# Minibinder substitutions against a stress-response A/B barrel protein

The target is a stress-response A/B barrel domain-containing protein from Mesangiospermae, possibly a single domain of it.

Target sequence: MEEAKGVVKHIFVAKFKDGTTPNQIDHLIREMANLVNLIEPLKSFHWGKDVSAENKNQGFTHVLESTFESMEGVAEYIAHPAHVEYAKALLPHVEKYMVIDYKPTTLNFGLEG

Starting minibinder: QNSDEDLDEFFDAISFLYNNPDKFSEDEIYSILRSLLERLGPDFDPAIFDADSLVRAILLRRERRRAAQ

The two are predicted to dock like this:
């Protein structure tokens, strides 16, 4: 069991409102990516559109993945003015979302024998 | 009920407190944020903007600014 590289993943899973265009979504994602340049605790950002084949995505279509070194970093990011302005632009286009913060864990007992 | 004006005011308050972390006491910061969240209504999901998380963020900002001076 192994944990403590000081990594926290902040996962934002969303469905955009029906009237939101692909160009609007692209713009919002580009604005999120730019926050990496503006907000020191935000270490990286990746995103993707759902490609699951099992029809179990609960209607969610997009994943925005942010990486931090601590929950303190997440808190600073949340209240940072650049993130607040981003949230003001993003949330009116979001129909529903879910947030999970987690620390990646690797199980390797028995494999190194 | 939640309106665009109430939501804007809530977000503007977060930015103001972040930029002015010494202006209010911890209890005042909590009261301000809770009051604004209550105006958004019981059905509003604050998600990452809950009062406890925001107070912690503002106090951390306060400590970082004091250490830099």
């Amino acid at each position: 069991m192994e944990e403590a590289k000081g990594v926290v993943k902040h996962i934002f899973v969303a469905k955009f409102k029906d009237g939101t265009t692909p160009n609007q979504i692209d713009h919002l994602i580009r604005e999120m990516a730019n926050l990496v340049n503006l907000i020191e605790p935000l270490k990286s950002f990746h995103w993707g559109k759902d490609v699951s084949a099992e029809n179990k995505n609960q209607g969610f279509t997009h994943v925005l993945e942010s990486t931090f070194e601590s929950m303190e970093g997440v808190a600073e990011y949340i209240a940072h003015p650049a993130h607040v302005e981003y949230a003001k632009a993003l949330l009116p286009h979001v129909e529903k979302y879910m947030v999970i913060d987690y620390k990646p864990t690797t199980l390797n007992f028995g494999l190194e024998g | 009920q939640n309106s665009d004006e109430d939501l804007d005011e809530f977000f503007d308050a977060i930015s103001f407190l972040y930029n002015n972390p010494d202006k209010f006491s911890e209890d005042e910061i909590y009261s301000i944020l809770r009051s604004l969240l209550e105006r958004l209504g019981p059905d509003f999901d604050p998600a990452i903007f809950d009062a406890d998380s925001l107070v912690r963020a503002i106090l951390l900002r306060r400590e970082r600014r004091r250490a830099a001076q």

Every structure and binding outcome here is computed rather than measured.

## 1. F49L

Relative to the starting design, F49L is predicted to bind far worse. The binder's Phe49 sits in a loop and rests against the target's Ile78, His83 and Ala87. With leucine there, no reliable complex is predicted. Leucine is still hydrophobic, so the loss suggests that this patch needs the size or flat shape of the ring.

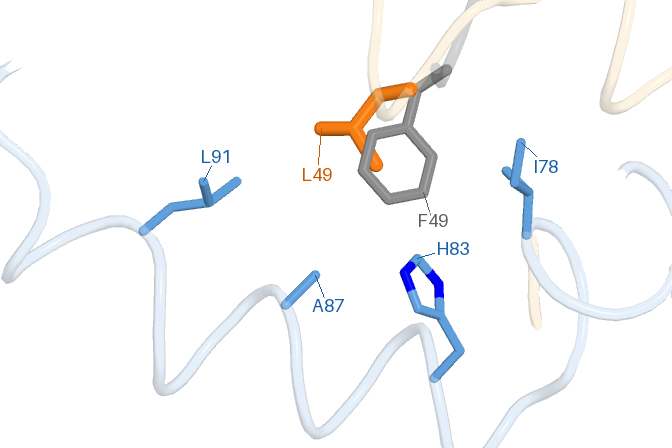
F49L near the target's Ile78, His83, Ala87 and Leu91, with the old side chain in gray, the new one in orange and target residues in blue. These views use one predicted model apiece and draw its polar contacts as dashes; the discussion ignores those that don't recur across predictions.

## 2. S15Q

The model suggests that S15Q lowers affinity for the target. Ser15, in the binder's first helix, lies against the target's Pro81, and the mutant has no dependable placement. A long, polar glutamine may be hard to accommodate where the helix passes close to the proline ring.

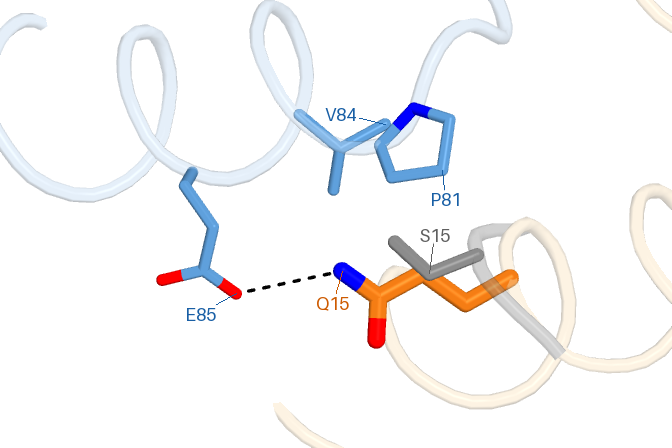
S15Q beside the target's Pro81, Val84 and Glu85.

## 3. R64F

If R64F is tested, it is expected to come out behind the best design so far. Arg64, in the binder's third helix, forms a salt bridge with the target's Glu76. The mutant's binding mode is uncertain, but a bulky nonpolar ring is plausibly a poor neighbour for a carboxylate.

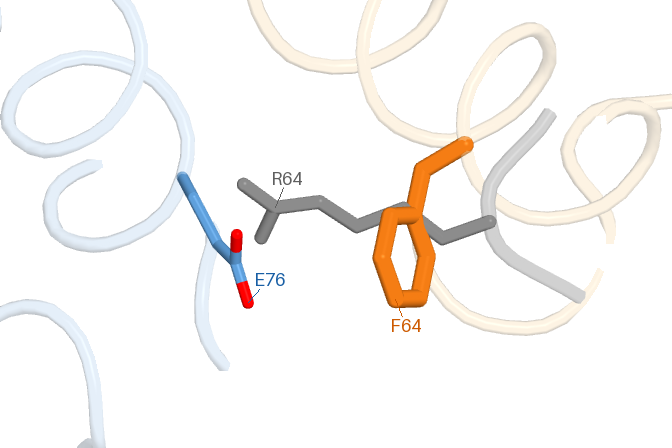
R64F and the target's Glu76.

## 4. R64N

R64N is predicted to bind about as strongly as the best design so far, and is not kept. Asparagine gives up the salt bridge and only grazes the target's Glu76, while the binder's Asp45 gains a hydrogen bond to the target's Tyr97. The bridge therefore seems dispensable, and phenylalanine's cost may owe more to its bulk or nonpolar character than to the missing charge.

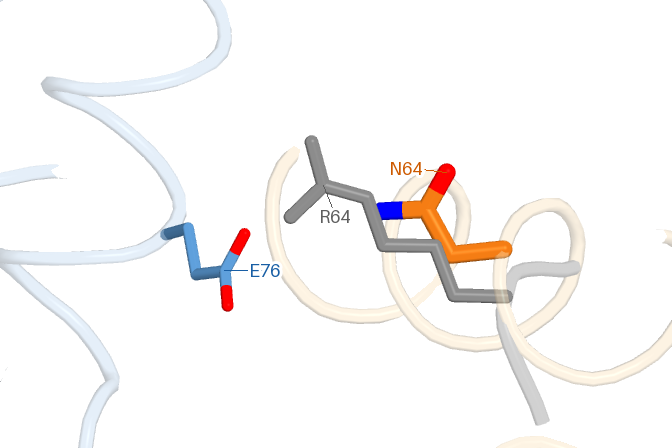
R64N and the target's Glu76.

## 5. D45F

With D45F, the binder is modelled as holding the target less avidly. Asp45 lies in the binder's loop and makes a backbone hydrogen bond to the target's Tyr97. Phenylalanine could in principle stack with that tyrosine, but no convincing complex emerges. The substitution may disturb the local shape of the loop.

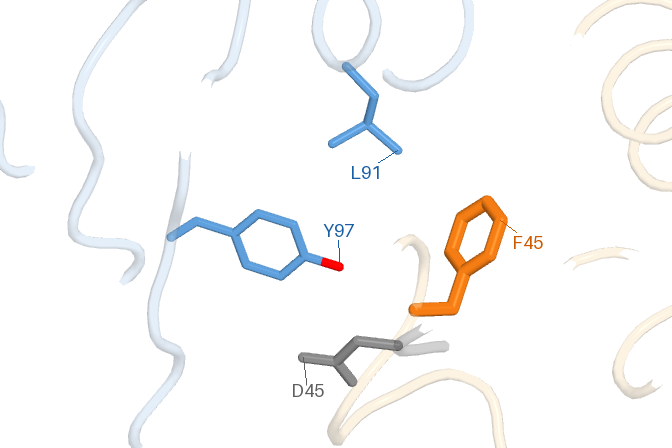
D45F near the target's Leu91 and Tyr97, with the mutant laid onto the earlier design's pose.

## 6. F49Y

F49Y is expected to underperform the best design so far. Tyrosine keeps the ring that the binder's Phe49 sets against the target's Ile78, His83 and Ala87, yet the mutant cannot be placed with confidence. Its hydroxyl may lack room or a polar partner. Together with the leucine result, this suggests a site closely fitted to phenylalanine.

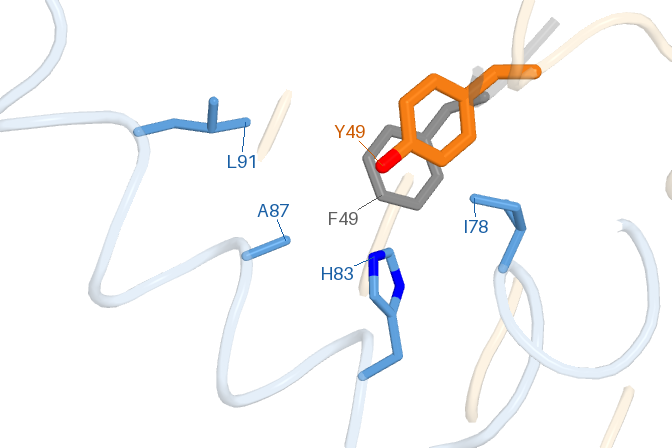
F49Y among the target's Ile78, His83, Ala87 and Leu91.

## 7. F11L

Compared with the best design so far, F11L is computed to bind about the same, and it is not carried forward. Phe11, in the binder's first helix, lies across the target's Val84, Lys88 and Leu91. Leucine keeps Val84 and Lys88 but no longer reaches Leu91. A smaller hydrophobic side chain apparently suffices here, unlike at position 49.

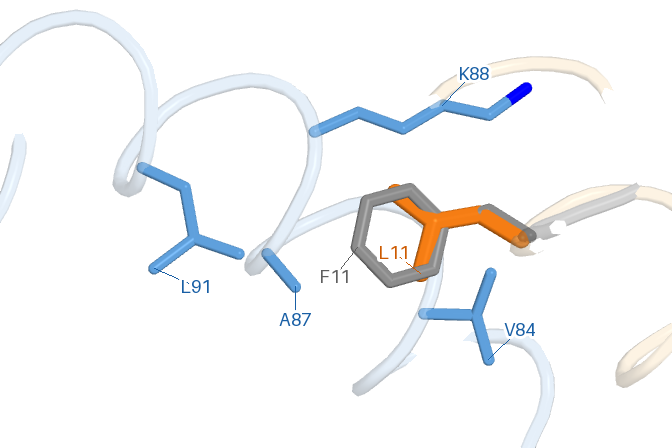
F11L alongside the target's Val84, Ala87, Lys88 and Leu91.

## 8. D45S

Modelling suggests that D45S leaves affinity lower than before. The backbone hydrogen bond from the binder's Asp45 to the target's Tyr97 cannot be traced in the mutant, whose position is uncertain. Serine is small and polar, so excess bulk cannot be the whole story at this site. Aspartate may help organise the loop in a way that serine does not.

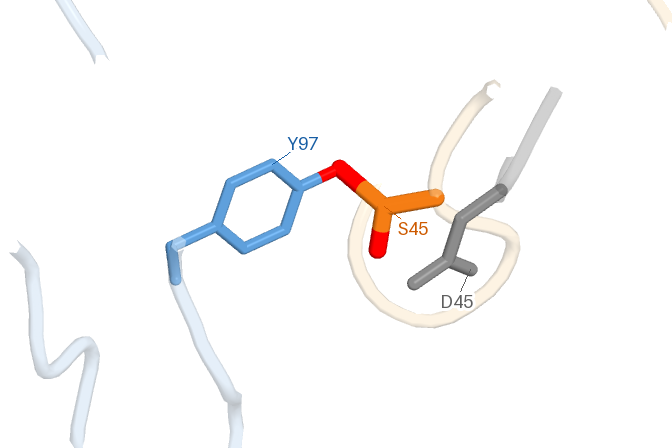
D45S next to the target's Tyr97.

## 9. L54Q

If tested, L54Q is expected to fall far behind the best design so far. Leu54, in the binder's third helix, meets the target's Ala79, and glutamine yields no trustworthy complex. An alanine methyl group offers an amide no hydrogen bond. The substitution may also unsettle the binder's own helix packing.

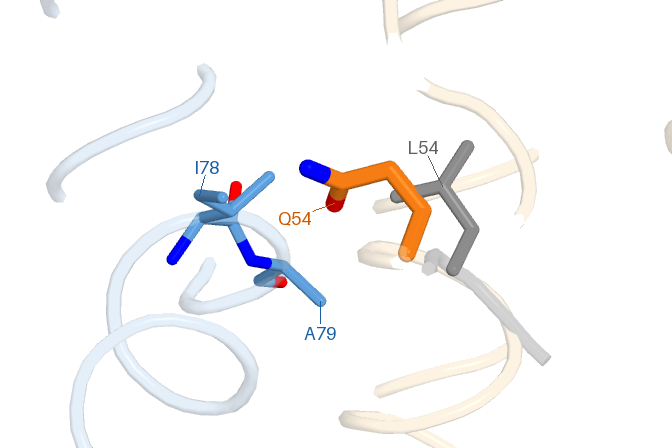
L54Q near the target's Ile78 and Ala79, with the mutant laid onto the earlier design's pose.

## 10. D45I

The D45I mutant is computed to bind more weakly than the best design so far. Isoleucine replaces the binder's aspartate beside the target's Tyr97, and again no clear binding mode results. Aromatic, small polar and branched side chains all fare worse here, which points tentatively to loop geometry more than to any one side-chain contact.

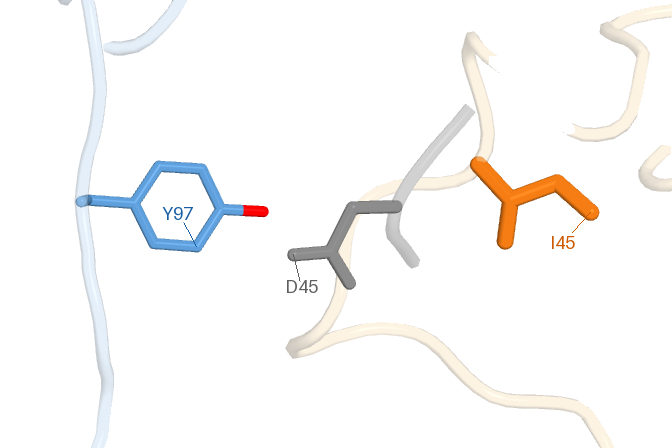
D45I next to the target's Tyr97.

## 11. N19V

With N19V, the binder is predicted to engage the target less avidly. Asn19, in the binder's first helix, only brushes the target's Pro81, and the valine mutant has no well-defined placement. So light a contact does not explain the loss. Valine's branched side chain may sit poorly at this end of the helix.

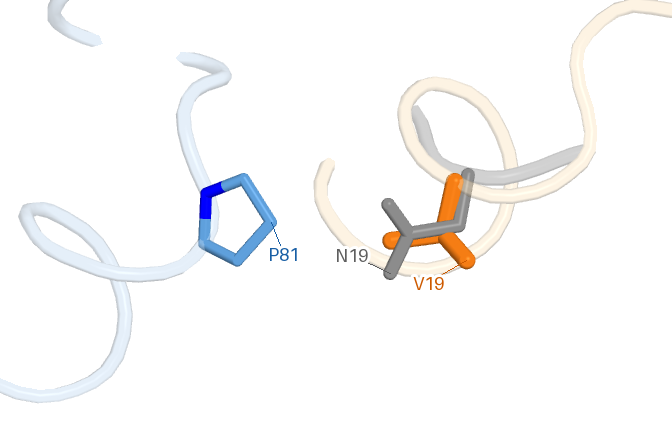
N19V and the target's Pro81.

## 12. S53T

S53T is predicted to outperform the best design so far. Ser53, in the binder's third helix, hardly reaches the target's Ala75, whereas threonine settles against it. The added methyl group likely fills a small nonpolar gap while preserving the hydroxyl. Thr53 is carried forward.

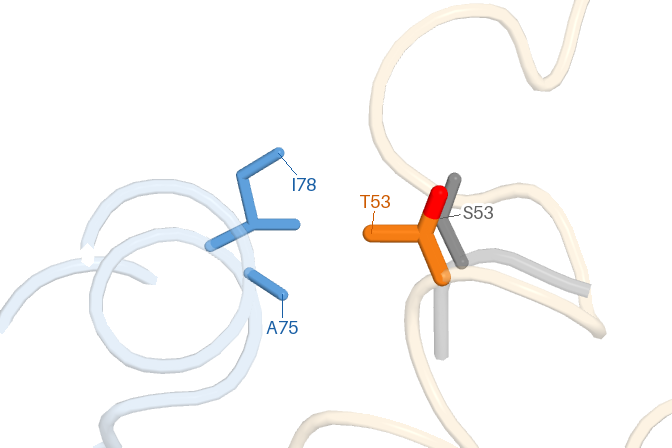
S53T beside the target's Ala75 and Ile78.

## 13. R64K

Relative to the best design so far, which now carries Thr53, R64K is predicted to bind better. In that design the binder's Arg64 forms salt bridges with the target's Glu40 and Glu76 and lies along Glu76. Lysine keeps the Glu76 interactions but loses Glu40, and the binder's Asp45 gains a hydrogen bond to the target's Tyr97.

These contacts do not clearly explain the gain, since that hydrogen bond also appears with R64N to no net benefit. A slimmer positive side chain may simply suit this acidic spot. Lys64 is carried forward with Thr53.

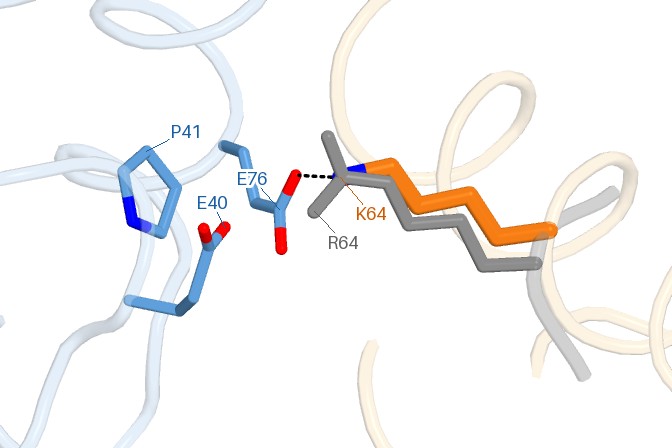
R64K near the target's Glu40, Pro41 and Glu76.

## 14. Y18R

The model suggests that Y18R leaves affinity far lower than before. Tyr18, in the binder's first helix, hydrogen-bonds to the target's Glu76 and spreads across Glu76, Ala79, His80 and Pro81. Arginine could in principle pair with the glutamate, but no credible complex forms. A complementary charge seems unable to replace the ring's broad surface.

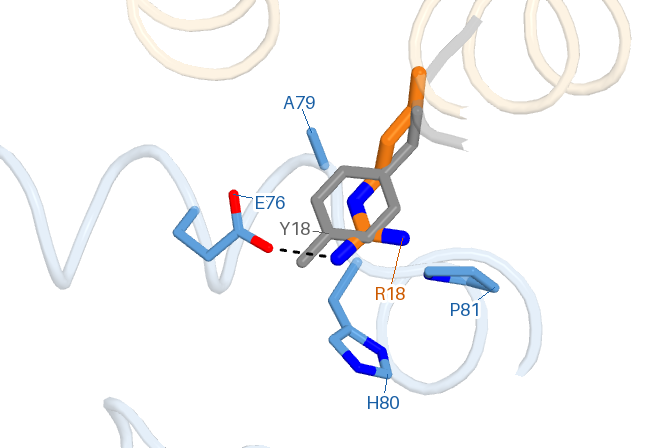
Y18R facing the target's Glu76, Ala79, His80 and Pro81.

## 15. D45P

If D45P is tested, it is expected to come out roughly level with the best design so far, so Asp45 stays. The aspartate hydrogen-bonds to the target's Tyr97, while proline makes a backbone hydrogen bond and also leans on the tyrosine. The binder's Ile48 gains contact with the target's Phe12 and Tyr97, but the binder's Tyr18 loses both its hydrogen bond and its packing with the target's Glu76.

These changes may offset each other. Proline's rigid ring could supply a loop shape that phenylalanine, serine and isoleucine do not.

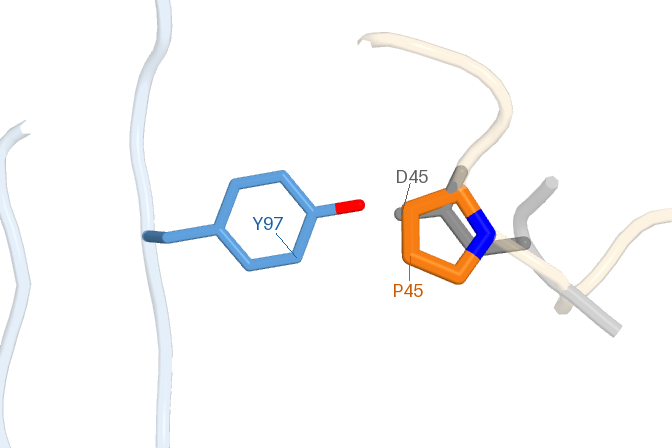
D45P next to the target's Tyr97.

## 16. Y18V

Y18V is predicted to bind much more weakly than the best design so far. Valine retains the target's Ala79 and Pro81 and picks up Val84, but loses Glu76 and His80. The neighbouring contacts shift too: the binder's Phe11 trades the target's Val84 for Ala87, and the binder's Ile14 leaves the target's Ala79.

Both arginine and valine fare much worse, whereas D45P loses the Glu76 hydrogen bond at no net cost. Tyr18's ring therefore probably matters more than its hydroxyl.

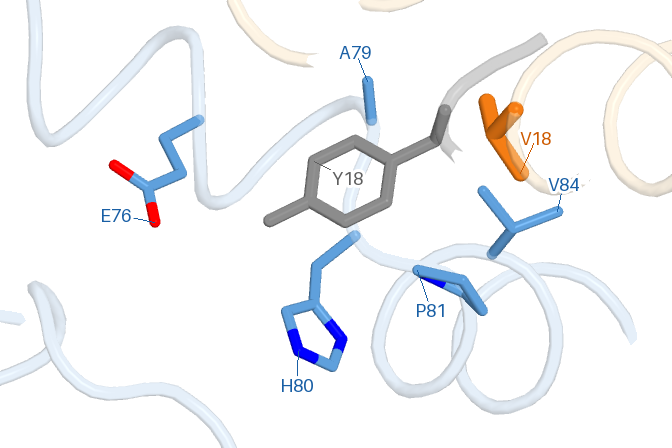
Y18V near the target's Glu76, Ala79, His80, Pro81 and Val84.

## 17. L54F

With L54F, the binder is computed to bind far less avidly. The binder's Leu54 rests on the target's Ala79, and the phenylalanine mutant finds no reliable fit. The ring may crowd either that contact or the binder's core. Given the glutamine result, the position appears to need both nonpolar character and a leucine-like shape.

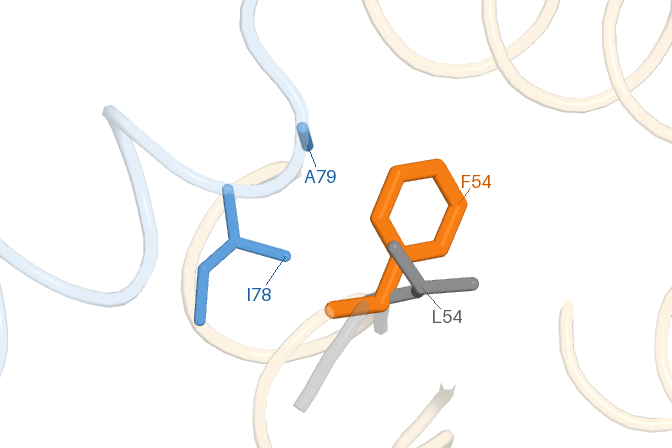
L54F near the target's Ile78 and Ala79, with the mutant laid onto the earlier design's pose.

## 18. A57G

A57G is expected to outperform the best design so far. Ala57, in the binder's third helix, presses on the target's Ala75, while glycine only skims Ala75, Glu76 and Ala79. The binder's Arg56 now lies against the target's Met71 and Ala75.

Glycine usually costs helix stability, but removing the methyl group may let the helix settle and bring Arg56 into reach. Gly57 is carried forward with Thr53 and Lys64.

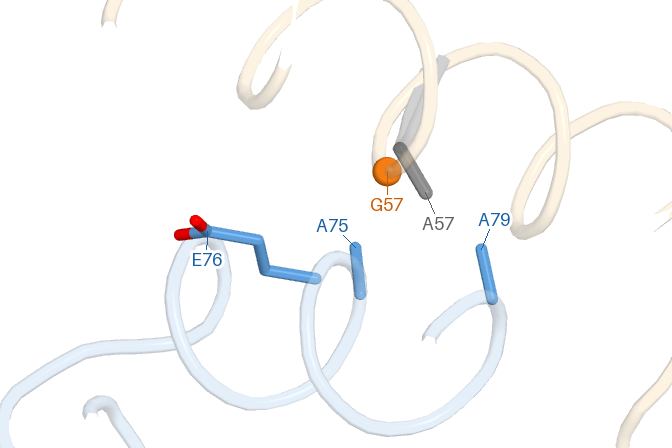
A57G opposite the target's Ala75, Glu76 and Ala79.

## 19. S15T

Compared with the best design so far, S15T is predicted to bind about the same, and it is not kept. Threonine at the binder's position 15 meets the target's Pro81 just as serine does. There seems to be room for an extra methyl group, though not for glutamine's longer side chain.

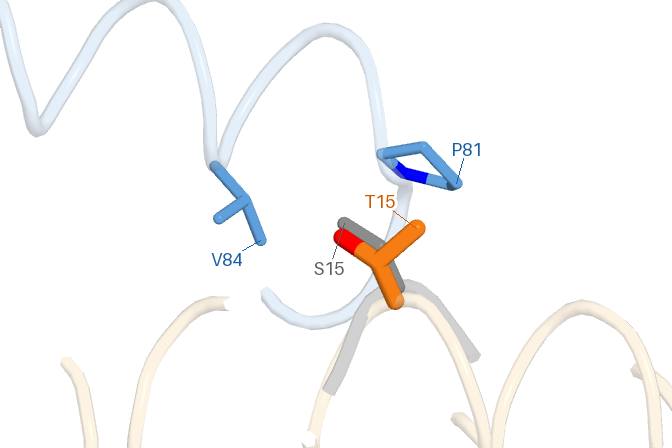
S15T beside the target's Pro81 and Val84.

## The final design

The best design overall combines S53T, A57G and R64K. It is predicted to bind far better than the starting design, with a confidently modelled interface.

Final sequence: QNSDEDLDEFFDAISFLYNNPDKFSEDEIYSILRSLLERLGPDFDPAIFDADTLVRGILLRREKRRAAQ

In this complex, the binder's Thr53 contacts the target's Ala75 and Ile78. The binder's Arg56 lies along the target's Met71, Glu72 and Ala75 and forms a salt bridge with Glu72. Lys64 of the binder pairs with the target's Glu40 as well as Glu76, and Tyr18 keeps its packing without the hydrogen bond.

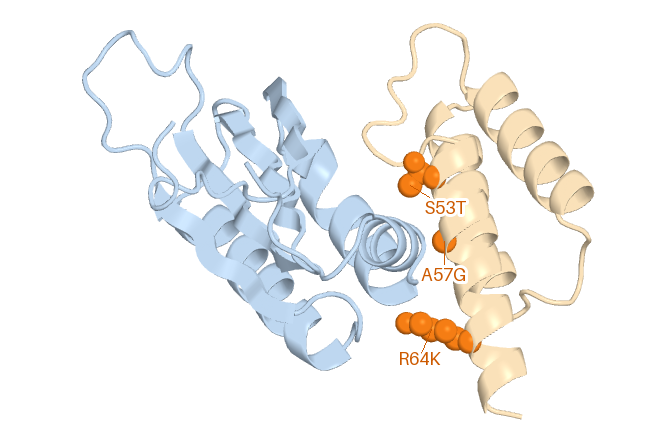
The whole final complex, with the target in pale blue, the binder in pale orange and the side chains that differ from the start as orange spheres.

## What this target wants from a binder

The predictions favor close, mostly nonpolar packing along the target's helical surface from Met71 to Lys88. The binder's Tyr18, Phe49 and Leu54 appear to carry the interface. They supply a broad aromatic ring across the target's Ala79, His80 and Pro81, a plain phenyl ring against Ile78, His83 and Ala87, and a medium aliphatic side chain on Ala79. Every replacement tried at these positions lowers predicted binding.

Small residues are favored where the binder passes close to the target: threonine at 53 and glycine at 57 opposite Ala75, and serine or threonine at 15 against Pro81. Lysine is preferred at binder position 64, facing the target's Glu40 and Glu76. Position 11 accepts phenylalanine or leucine, and position 45, beside the target's Tyr97, accepts aspartate or proline.

Beyond leaving Tyr18, Phe49 and Leu54 alone, the predictions favor avoiding glutamine at binder position 15, valine at 19, phenylalanine at 64, and phenylalanine, serine or isoleucine at 45.